User: The target is an OsmC family protein: MAKVEVKPKPGHKYQLEITAGSHTIIADQPSSKGGSDGGPDPKELLLGALGACAAQTILMMAPSKKWDIQELTVKVSFTSNGSGGQDTYTEEIEVKGNLTAKELDGIKKMAERCPVMRAFTGTKTVNASITKI
The starting antibody Fv, numbered sequentially along each chain, is: VH: EVQLQESGPSLVKPSQTLSLTCSVTGDSKTSKSVSWIRKFPGNKLEYMGYINKYDDTIYHPSLKSRISITRDTSKNQYYLQLNSVTTEDTATYYCASSFMDVWGAGTTVTVSS VL: DIVLTQSPATLSVTPGDSVSLSCRASQSISSFLHWYQQKSHESPRLLIKYANQLFSGIPSRFSGSGSGTDFTLSINSVETEDFGMYFCQQTYDRPLTFGGGTKLEIK

Predicted starting complex, target first:
């Protein structure tokens, strides 16, 4: 079970301290939006979560799939399509190693099915949990 | 620069085990993955298998029952073992980087009585 | 196993000629085809990656083309140091396989 707490930092308009177990992450807003620019904004944290999930899923599966991953970069971006369309999240996987076309396709498919990506794309109603956190 | 060099016996008797060493020197930024390839008389090349940084191996299916690839990261050495050899295993054996852009000089092994 | 068939088996040319070497795959391998040169008493040398990407340090007289099943290595104005064996290799699926080679020799 994953739990985090998020609290405003005194002395800042939008800067937040996020506590995850023994770890601390700072979130903020850019100066252009009235923040202190002391950390990524919530959208950037979401992109980071998606990218980290993809990267970890690839690395965790690599031994059992015998993928020879020597270098790995996952780039995640968000494009708002405004009033005319749906938002697009793009995940670009760059990998170097002794990897066949079939293995590269397997890496891509595994990254698309990481647990955080599934939670992101599979919507569930959070019943009364807002009042209980 | 990365350099690879194979070493081992040039003559092995049938039914014995062929054991070769690949010594890797140079740039320590190179991945800890090594491939083994052999070239038969008549210029036929066969990709034998590799070992990656997790000590996982992938072998050519025809060799899977007889081949073992291992490594010693403290010595930066990689080992090929091929059991129960026959004259058909006579070849020049190469180790190469995982991208096969850097190859060792090769070592010729003859399997003969 | 994906079989790579190289032709011709031997190609005799005069320095200065331009040549093309063929590699044909038994199934589509997209662009996952690589070319190596091996001169007498030397180890293989990577020339072309992914059908058409010239490897670093390789002279521009070498080029590669093709996709799917039919691939070509071209040498524009052969030089005396180009004589030797040429192999194609696929990384589309395992086991990784090589072609039988083309010997480029002086006429």
């Amino acid at each position: 079970m994953a739990k985090v707490e998020v609290k405003p930092k005194p002395g800042h308009k939008y800067q937040l301290e996020i506590t995850a177990g023994s770890h601390t992450i700072i979130a903020d807003q850019p100066s252009s939006k009235g923040g202190s620019d002391g950390g990524p904004d919530p959208k950037e944290l979401l992109l980071g979560a998606l990218g980290a999930c993809a990267a970890q899923t690839i690395l965790m599966m690599a031994p059992s799939k015998k993928w020879d991953i020597q270098e790995l970069t996952v780039k995640v971006s968000f494009t708002s399509n405004g009033s005319g369309g749906q938002d697009t999240y793009t995940e670009e996987i760059e990998v170097k190693g002794n990897l066949t076309a079939k293995e590269l396709d397997g890496i891509k498919k595994m990254a698309e099915r990481c647990p955080v990506m599934r939670a992101f794309t599979g919507t569930k109603t959070v019943n009364a949990s807002i009042t209980k956190i | 620069e990365v350099q690879l060099q194979e070493s081992g016996p040039s003559l092995v008797k049938p039914s014995q085990t062929l054991s070769l060493t690949c010594s890797v020197t140079g740039d320590s930024k190179t991945s800890k993955s090594v491939s083994w390839i052999r070239k038969f008389p008549g210029n036929k090349l066969e990709y034998m298998g590799y070992i990656n940084k997790y000590d996982d191996t992938i072998y050519h299916p025809s060799l899977k029952s007889r081949i073992s690839i291992t490594r010693d990261t403290s010595k930066n050495q990689y080992y090929l073992q091929l059991n129960s050899v026959t004259t058909e295993d006579t070849a020049t054996y190469y180790c190469a980087s995982s991208f096969m852009d850097v190859w060792g000089a090769g070592t010729t092994v003859t399997v003969s009585s | 196993d994906i079989v790579l068939t190289q032709s011709p088996a031997t190609l005799s040319v005069t320095p200065g000629d331009s040549v093309s070497l063929s590699c044909r795959a038994s199934q589509s391998i997209s662009s996952f085809l690589h070319w190596y040169q091996q001169k007498s008493h030397e180890s293989p040398r990577l020339l072309i990656k992914y059908a058409n990407q010239l490897f670093s340090g390789i002279p521009s007289r070498f080029s590669g083309s093709g996709s799917g099943t039919d691939f070509t290595l071209s040498i524009n104005s052969v030089e005396t140091e180009d004589f030797g064996m040429y192999f194609c290799q696929q990384t589309y699926d395992r086991p990784l396989t090589f072609g039988g080679g083309t010997k480029l020799e002086i006429k």

Advisor: All structures and outcomes here are computed predictions, untested by experiment.

User: Suppose someone swaps in heavy-chain N52H with light-chain R94H. Is that an upgrade for binding?

Advisor: No, a large predicted downgrade. Heavy-chain N52 only grazes the target, whereas light-chain R94 hydrogen-bonds to the target's N98 backbone, rests against T100 and forms a salt bridge with E103. The variant cannot be placed reliably. Losing arginine's reach and charge is a plausible cause, but the substitutions are not separated. The starting Fv remains the working design.

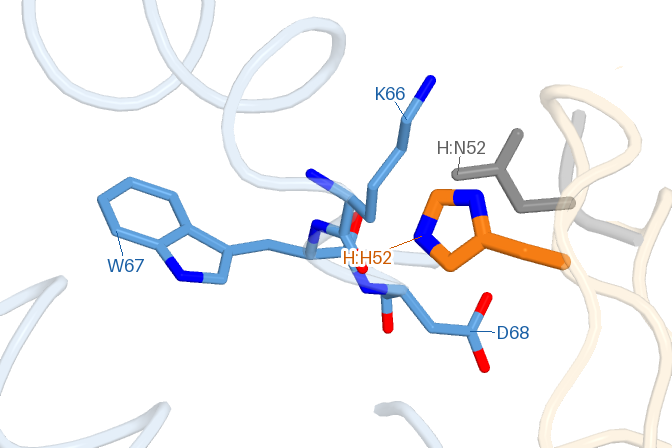
Heavy-chain N52H, old side chain gray and new orange, with target K66, W67 and D68 in blue. Dashes in these pictures mark polar contacts in a single prediction; a bond that most other predictions lack is treated as absent in the text.

User: True or false: light-chain F32G binds less tightly than the working design.

Advisor: True, it is predicted to bind less tightly. In CDR-L1, F32 lies against target A101 and L104. Glycine presumably leaves this hydrophobic patch uncovered, though the variant's placement is too uncertain to show it.

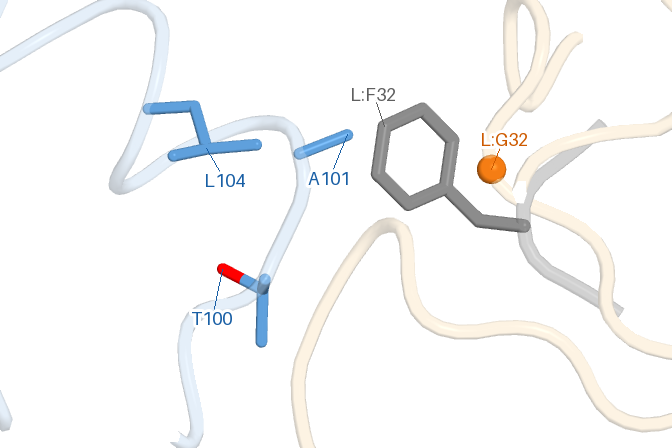
Light-chain F32G beside target T100, A101 and L104.

User: Characterise the binding outcome of light-chain Y92F.

Advisor: Predicted binding is essentially unchanged, so Y92 stays. This CDR-L3 tyrosine makes backbone-to-backbone hydrogen bonds with target A101 and K102. Phenylalanine loses the K102 bond but still bonds to and leans on A101, suggesting the hydroxyl is dispensable.

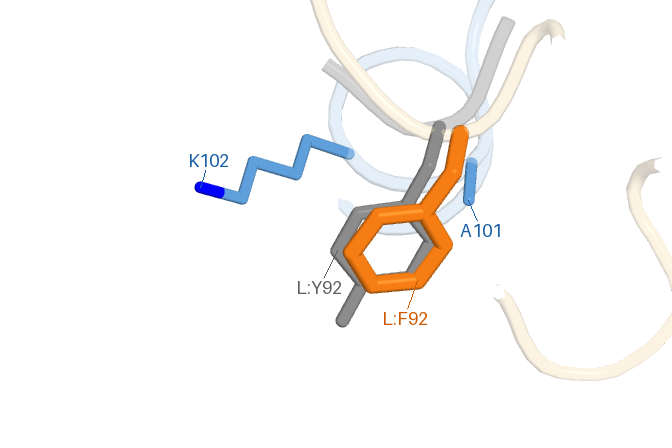
Light-chain Y92F beside target A101 and K102.

User: What does heavy-chain F99M do to affinity?

Advisor: It raises predicted affinity greatly. In CDR-H3, phenylalanine only brushes target G97 and N98, while methionine settles against K96 and G97. Neighbouring heavy-chain S98 also gains a hydrogen bond to target D68. A flexible side chain probably fits this surface better than a rigid ring. F99M joins the working design.

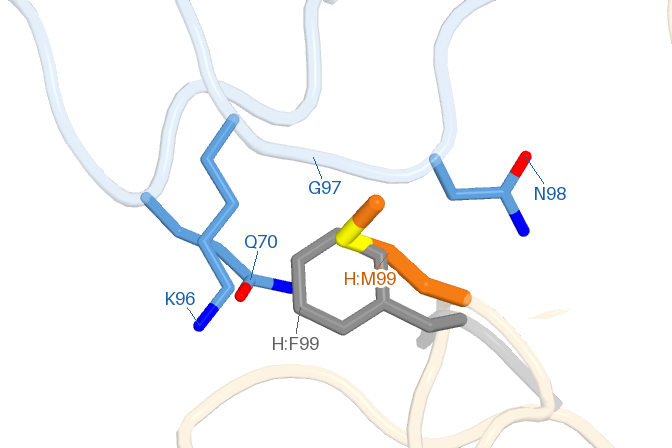
Heavy-chain F99M with target Q70, K96, G97 and N98.

User: Will the target be bound less tightly after light-chain Y92M?

Advisor: No, about equally tightly in the model, and Y92 is retained. Methionine preserves the backbone bonds to target A101 and K102 and the packing against A101. This position seems to work mainly through its backbone, with no need for a ring.

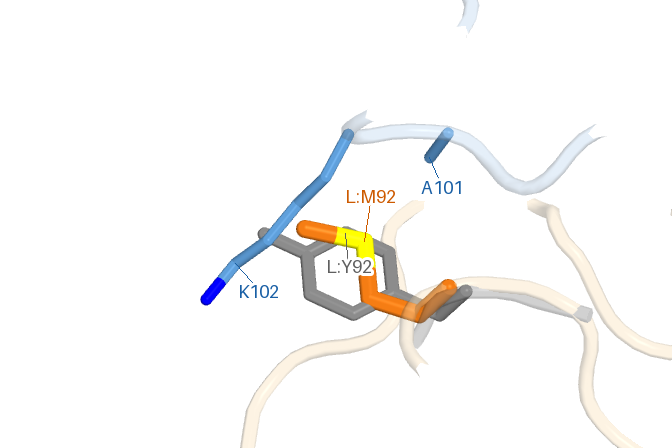
Light-chain Y92M beside target A101 and K102.

User: If heavy-chain Y54K/D56G is introduced, what happens to binding?

Advisor: Predicted binding increases greatly, and both substitutions enter the working design. Y54 was skimming target W67, and K54 has no lasting contact. D56 lay against target K66, which G56 scarcely reaches.

The gains appear elsewhere in CDR-H2: heavy-chain Y50, N52 and K53 form hydrogen bonds to the backbones of target D68, W67 and Q70, respectively. Bonds from heavy-chain K53 to target I69 and heavy-chain T57 to target K66 disappear. The loop may be settling into a better fit, perhaps helped by glycine's flexibility, but neither substitution can be credited alone.

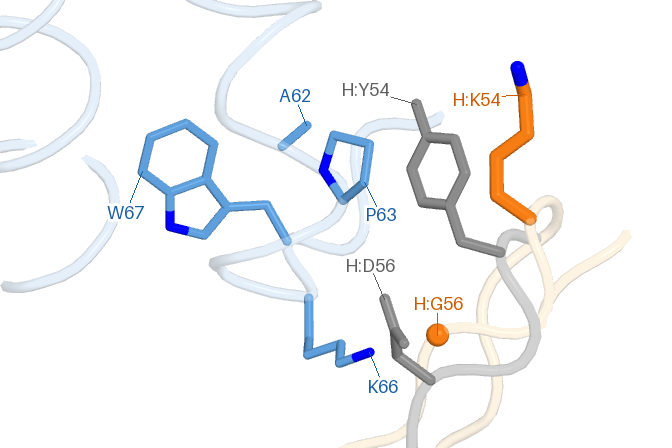
Heavy-chain Y54K/D56G with target A62, P63, K66 and W67.

User: Would swapping in heavy-chain T30D with light-chain R94T be an upgrade?

Advisor: No, a large computed downgrade, with no dependable placement of the variant. Heavy-chain T30, in CDR-H1, hardly meets target Q70, while light-chain R94 engages target N98, T100 and E103. Short, neutral threonine cannot replace that salt bridge, which may explain the loss, although T30D could contribute.

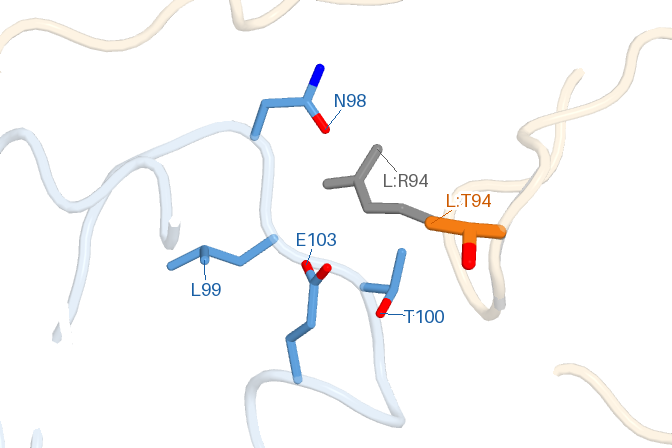
Light-chain R94T, overlaid on the earlier design's pose, with target N98, L99, T100 and E103.

User: True or false: heavy-chain S33G with light-chain L96Y binds less tightly than the working design.

Advisor: True, modelled binding is weaker. Light-chain L96 has little contact, and tyrosine adds a hydrogen bond to target N98 and packing against N98 and T100. Glycine, however, removes heavy-chain S33's bond to target D68. CDR-H2 trades its three new bonds for the two older ones, and the heavy-chain K32 backbone picks up target Q70. The losses apparently outweigh the gains, though each substitution's share is unknown.

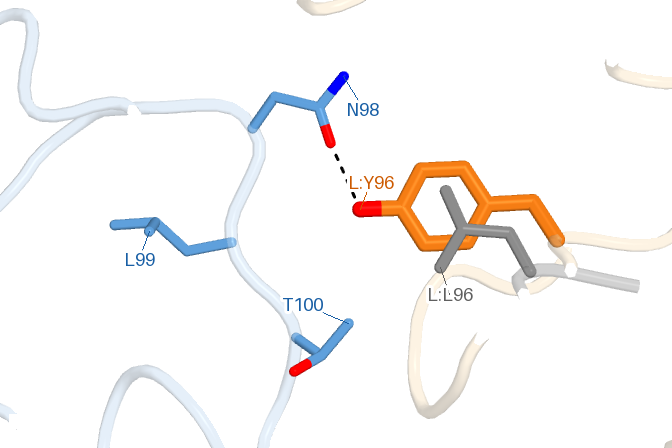
Light-chain L96Y beside target N98, L99 and T100.

User: Characterise the binding outcome of heavy-chain T57F.

Advisor: Binding is predicted to be impaired. Both residues merely graze target K66, so direct contacts do not explain it. The three recently gained CDR-H2 bonds to the target's W67, D68 and Q70 backbones vanish, suggesting that the bulky ring shifts the loop.

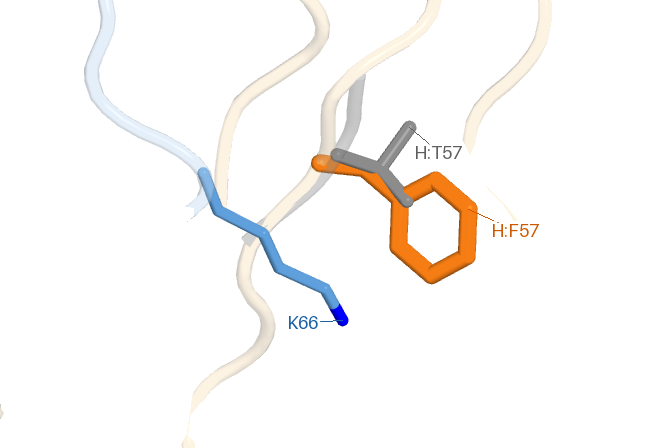
Heavy-chain T57F beside target K66.

User: What does heavy-chain S33L do to affinity?

Advisor: It lowers predicted affinity. Leucine touches target Q70 but cannot reproduce serine's hydrogen bond to target D68. Heavy-chain Y50 and S98 also lose their bonds to D68, and heavy-chain N52 its bond to target W67, while heavy-chain T57 regains target K66. A small hydroxyl-bearing residue seems better suited beside the target's carboxylate.

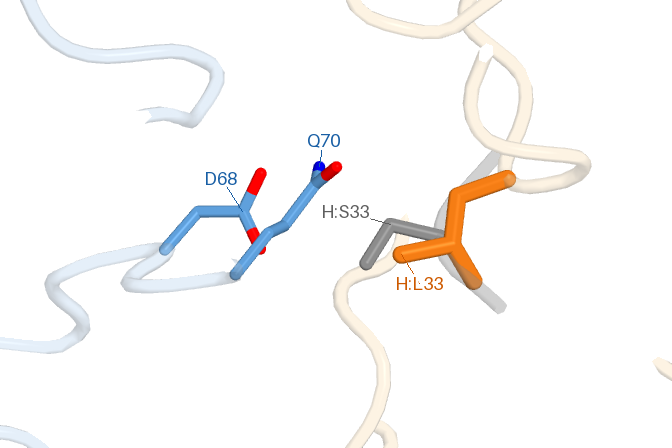
Heavy-chain S33L with target D68 and Q70.

User: Will the target be bound less tightly after heavy-chain Y50W?

Advisor: Yes, less tightly, by prediction. Tryptophan still lies against target D68 and N98 but loses tyrosine's hydrogen bonds to the K66 and D68 backbones. Heavy-chain N52 and K53 lose their bonds too, although heavy-chain T57 recovers its own. Aromatic packing alone appears insufficient here.

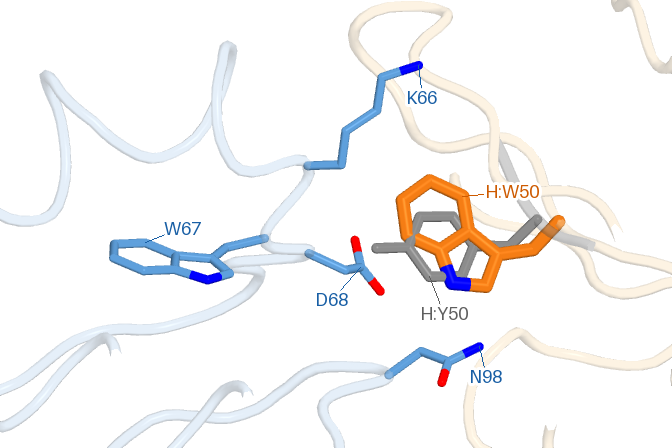
Heavy-chain Y50W with target K66, W67, D68 and N98.

User: If light-chain D93N/R94H is introduced, what happens to binding?

Advisor: Predicted binding decreases. N93 still touches target K102, and H94 touches target T100 and hydrogen-bonds to E103. But the salt bridges to K102 and E103 are gone, along with arginine's bonds to target N98. These adjacent, opposite charges on the target's helix probably prefer charged partners, though the substitutions' effects cannot be separated.

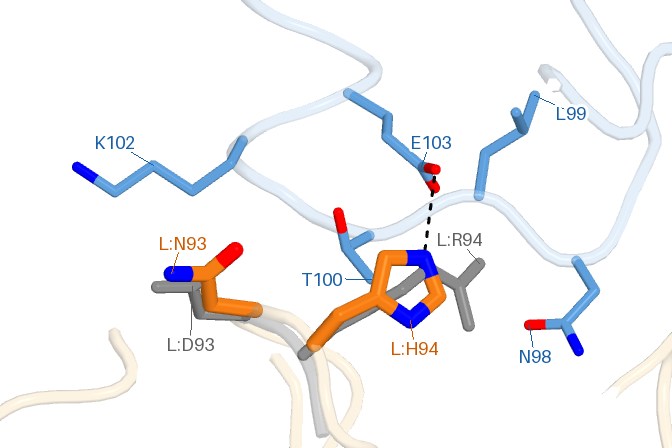
Light-chain D93N/R94H with target N98, L99, T100, K102 and E103.

User: Suppose someone swaps in light-chain F32Y. Is that an upgrade?

Advisor: No, more of a wash in the predictions, so F32 stays. Either ring covers target A101 and L104, and the added hydroxyl seems to make little difference.

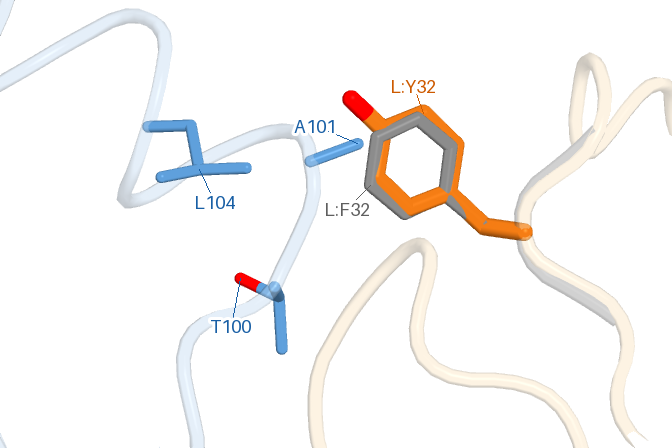
Light-chain F32Y beside target T100, A101 and L104.

User: True or false: heavy-chain N52V/G56N binds less tightly than the working design.

Advisor: True, it is expected to bind less tightly. Valine keeps contact with target D68 but lacks the amide that bonded to the W67 backbone. N56 adds a bond to the target's P63 backbone and rests against K66, which heavy-chain T57 also regains. Meanwhile, heavy-chain Y50 and K53 lose their bonds to target D68 and Q70, and light-chain R94 loses its packing against target E103. The new contacts seem not to compensate, and either substitution could be responsible.

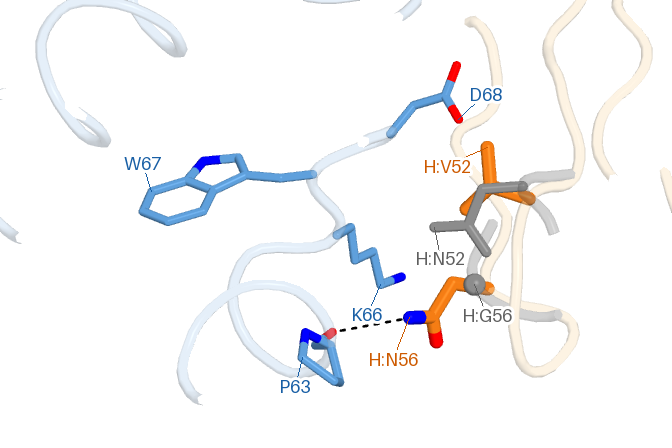
Heavy-chain N52V/G56N with target P63, K66, W67 and D68.

User: Characterise the binding outcome of heavy-chain Y50A with light-chain F32D.

Advisor: Predicted binding is severely impaired. Alanine gives up tyrosine's bonds to target K66 and D68 and hardly reaches N98. Aspartate puts a charge where a ring covered target A101 and L104, and only skims A101. Heavy-chain N52 loses its bond to target W67 and light-chain R94 one to target N98, while heavy-chain T57 regains target K66. Disrupting two separate patches probably explains the size of the drop.

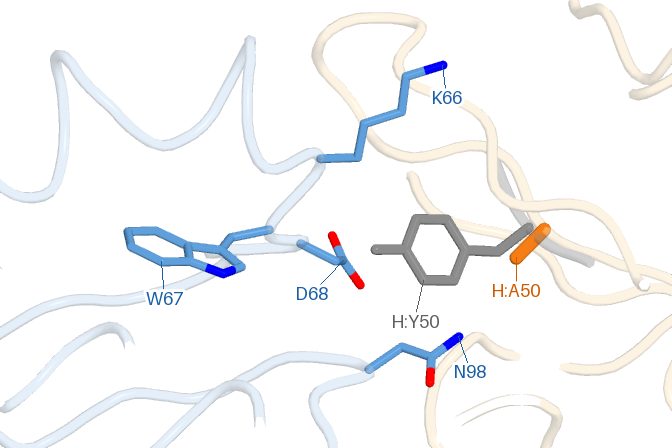
Heavy-chain Y50A with target K66, W67, D68 and N98.

User: What does light-chain T91R do to affinity?

Advisor: It lowers computed affinity. Arginine keeps this CDR-L3 position's backbone bond to target A101 and adds a hydrogen bond to target N98, but the heavy chain's contacts rearrange. Its S98 changes how it bonds to N98 and now only rests against target Q70, which bonds to heavy-chain S33 instead. Heavy-chain Y50 loses its bond to target D68. The long side chain may crowd an already well-paired site.

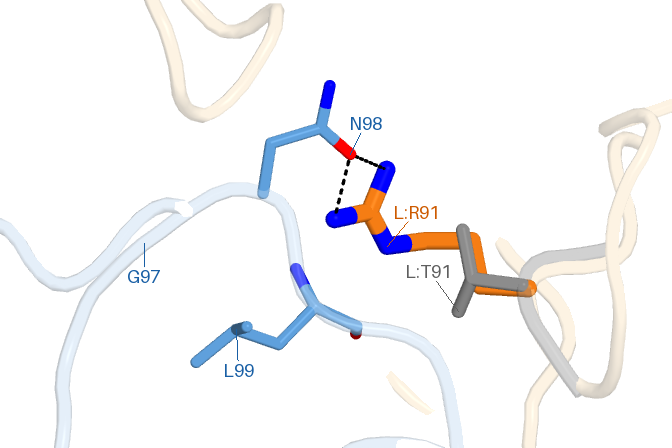
Light-chain T91R beside target G97, N98 and L99.

User: Which design is best overall, and what does this target want from a binder?

Advisor: The best is heavy-chain Y54K/D56G/F99M, predicted to bind far better than the start, with a confidently modelled interface: VH: EVQLQESGPSLVKPSQTLSLTCSVTGDSKTSKSVSWIRKFPGNKLEYMGYINKKDGTIYHPSLKSRISITRDTSKNQYYLQLNSVTTEDTATYYCASSMMDVWGAGTTVTVSS VL: DIVLTQSPATLSVTPGDSVSLSCRASQSISSFLHWYQQKSHESPRLLIKYANQLFSGIPSRFSGSGSGTDFTLSINSVETEDFGMYFCQQTYDRPLTFGGGTKLEIK

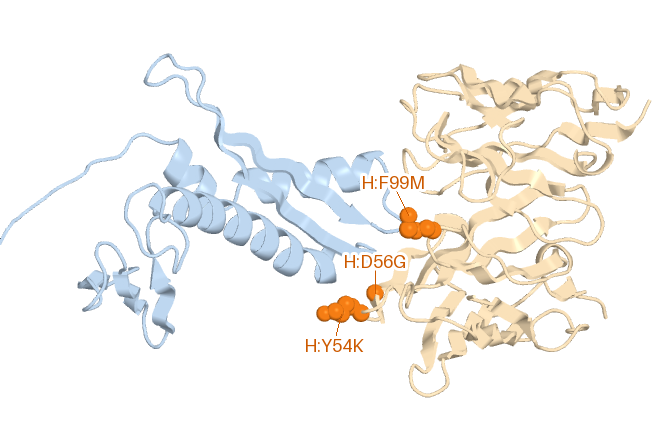
The final complex, target pale blue and binder pale orange, with side chains that differ from the start as orange spheres.

Along target K66 to Q70, the predictions favor hydrogen-bonding partners on the heavy chain: a small serine at 33, tyrosine at 50, and the accompanying N52, K53 and S98. Heavy-chain K54 and G56 are favored as a pair, apparently indirectly. Against target K96 and G97, flexible methionine is preferred to phenylalanine at heavy-chain 99.

On the light chain, they favor an aromatic ring at 32 over target A101 and L104, and the charged pair D93 and R94 opposite target K102 and E103. Light-chain 91 and 92 supply backbone bonds, with 92 accepting tyrosine, phenylalanine or methionine.

They argue against stripping away the light-chain ring or charges, and against added bulk at heavy-chain 33, 50 or 57 or light-chain 91. Variants that gain a local contact while losing CDR-H2's bonds to the target backbone are repeatedly predicted to bind less tightly.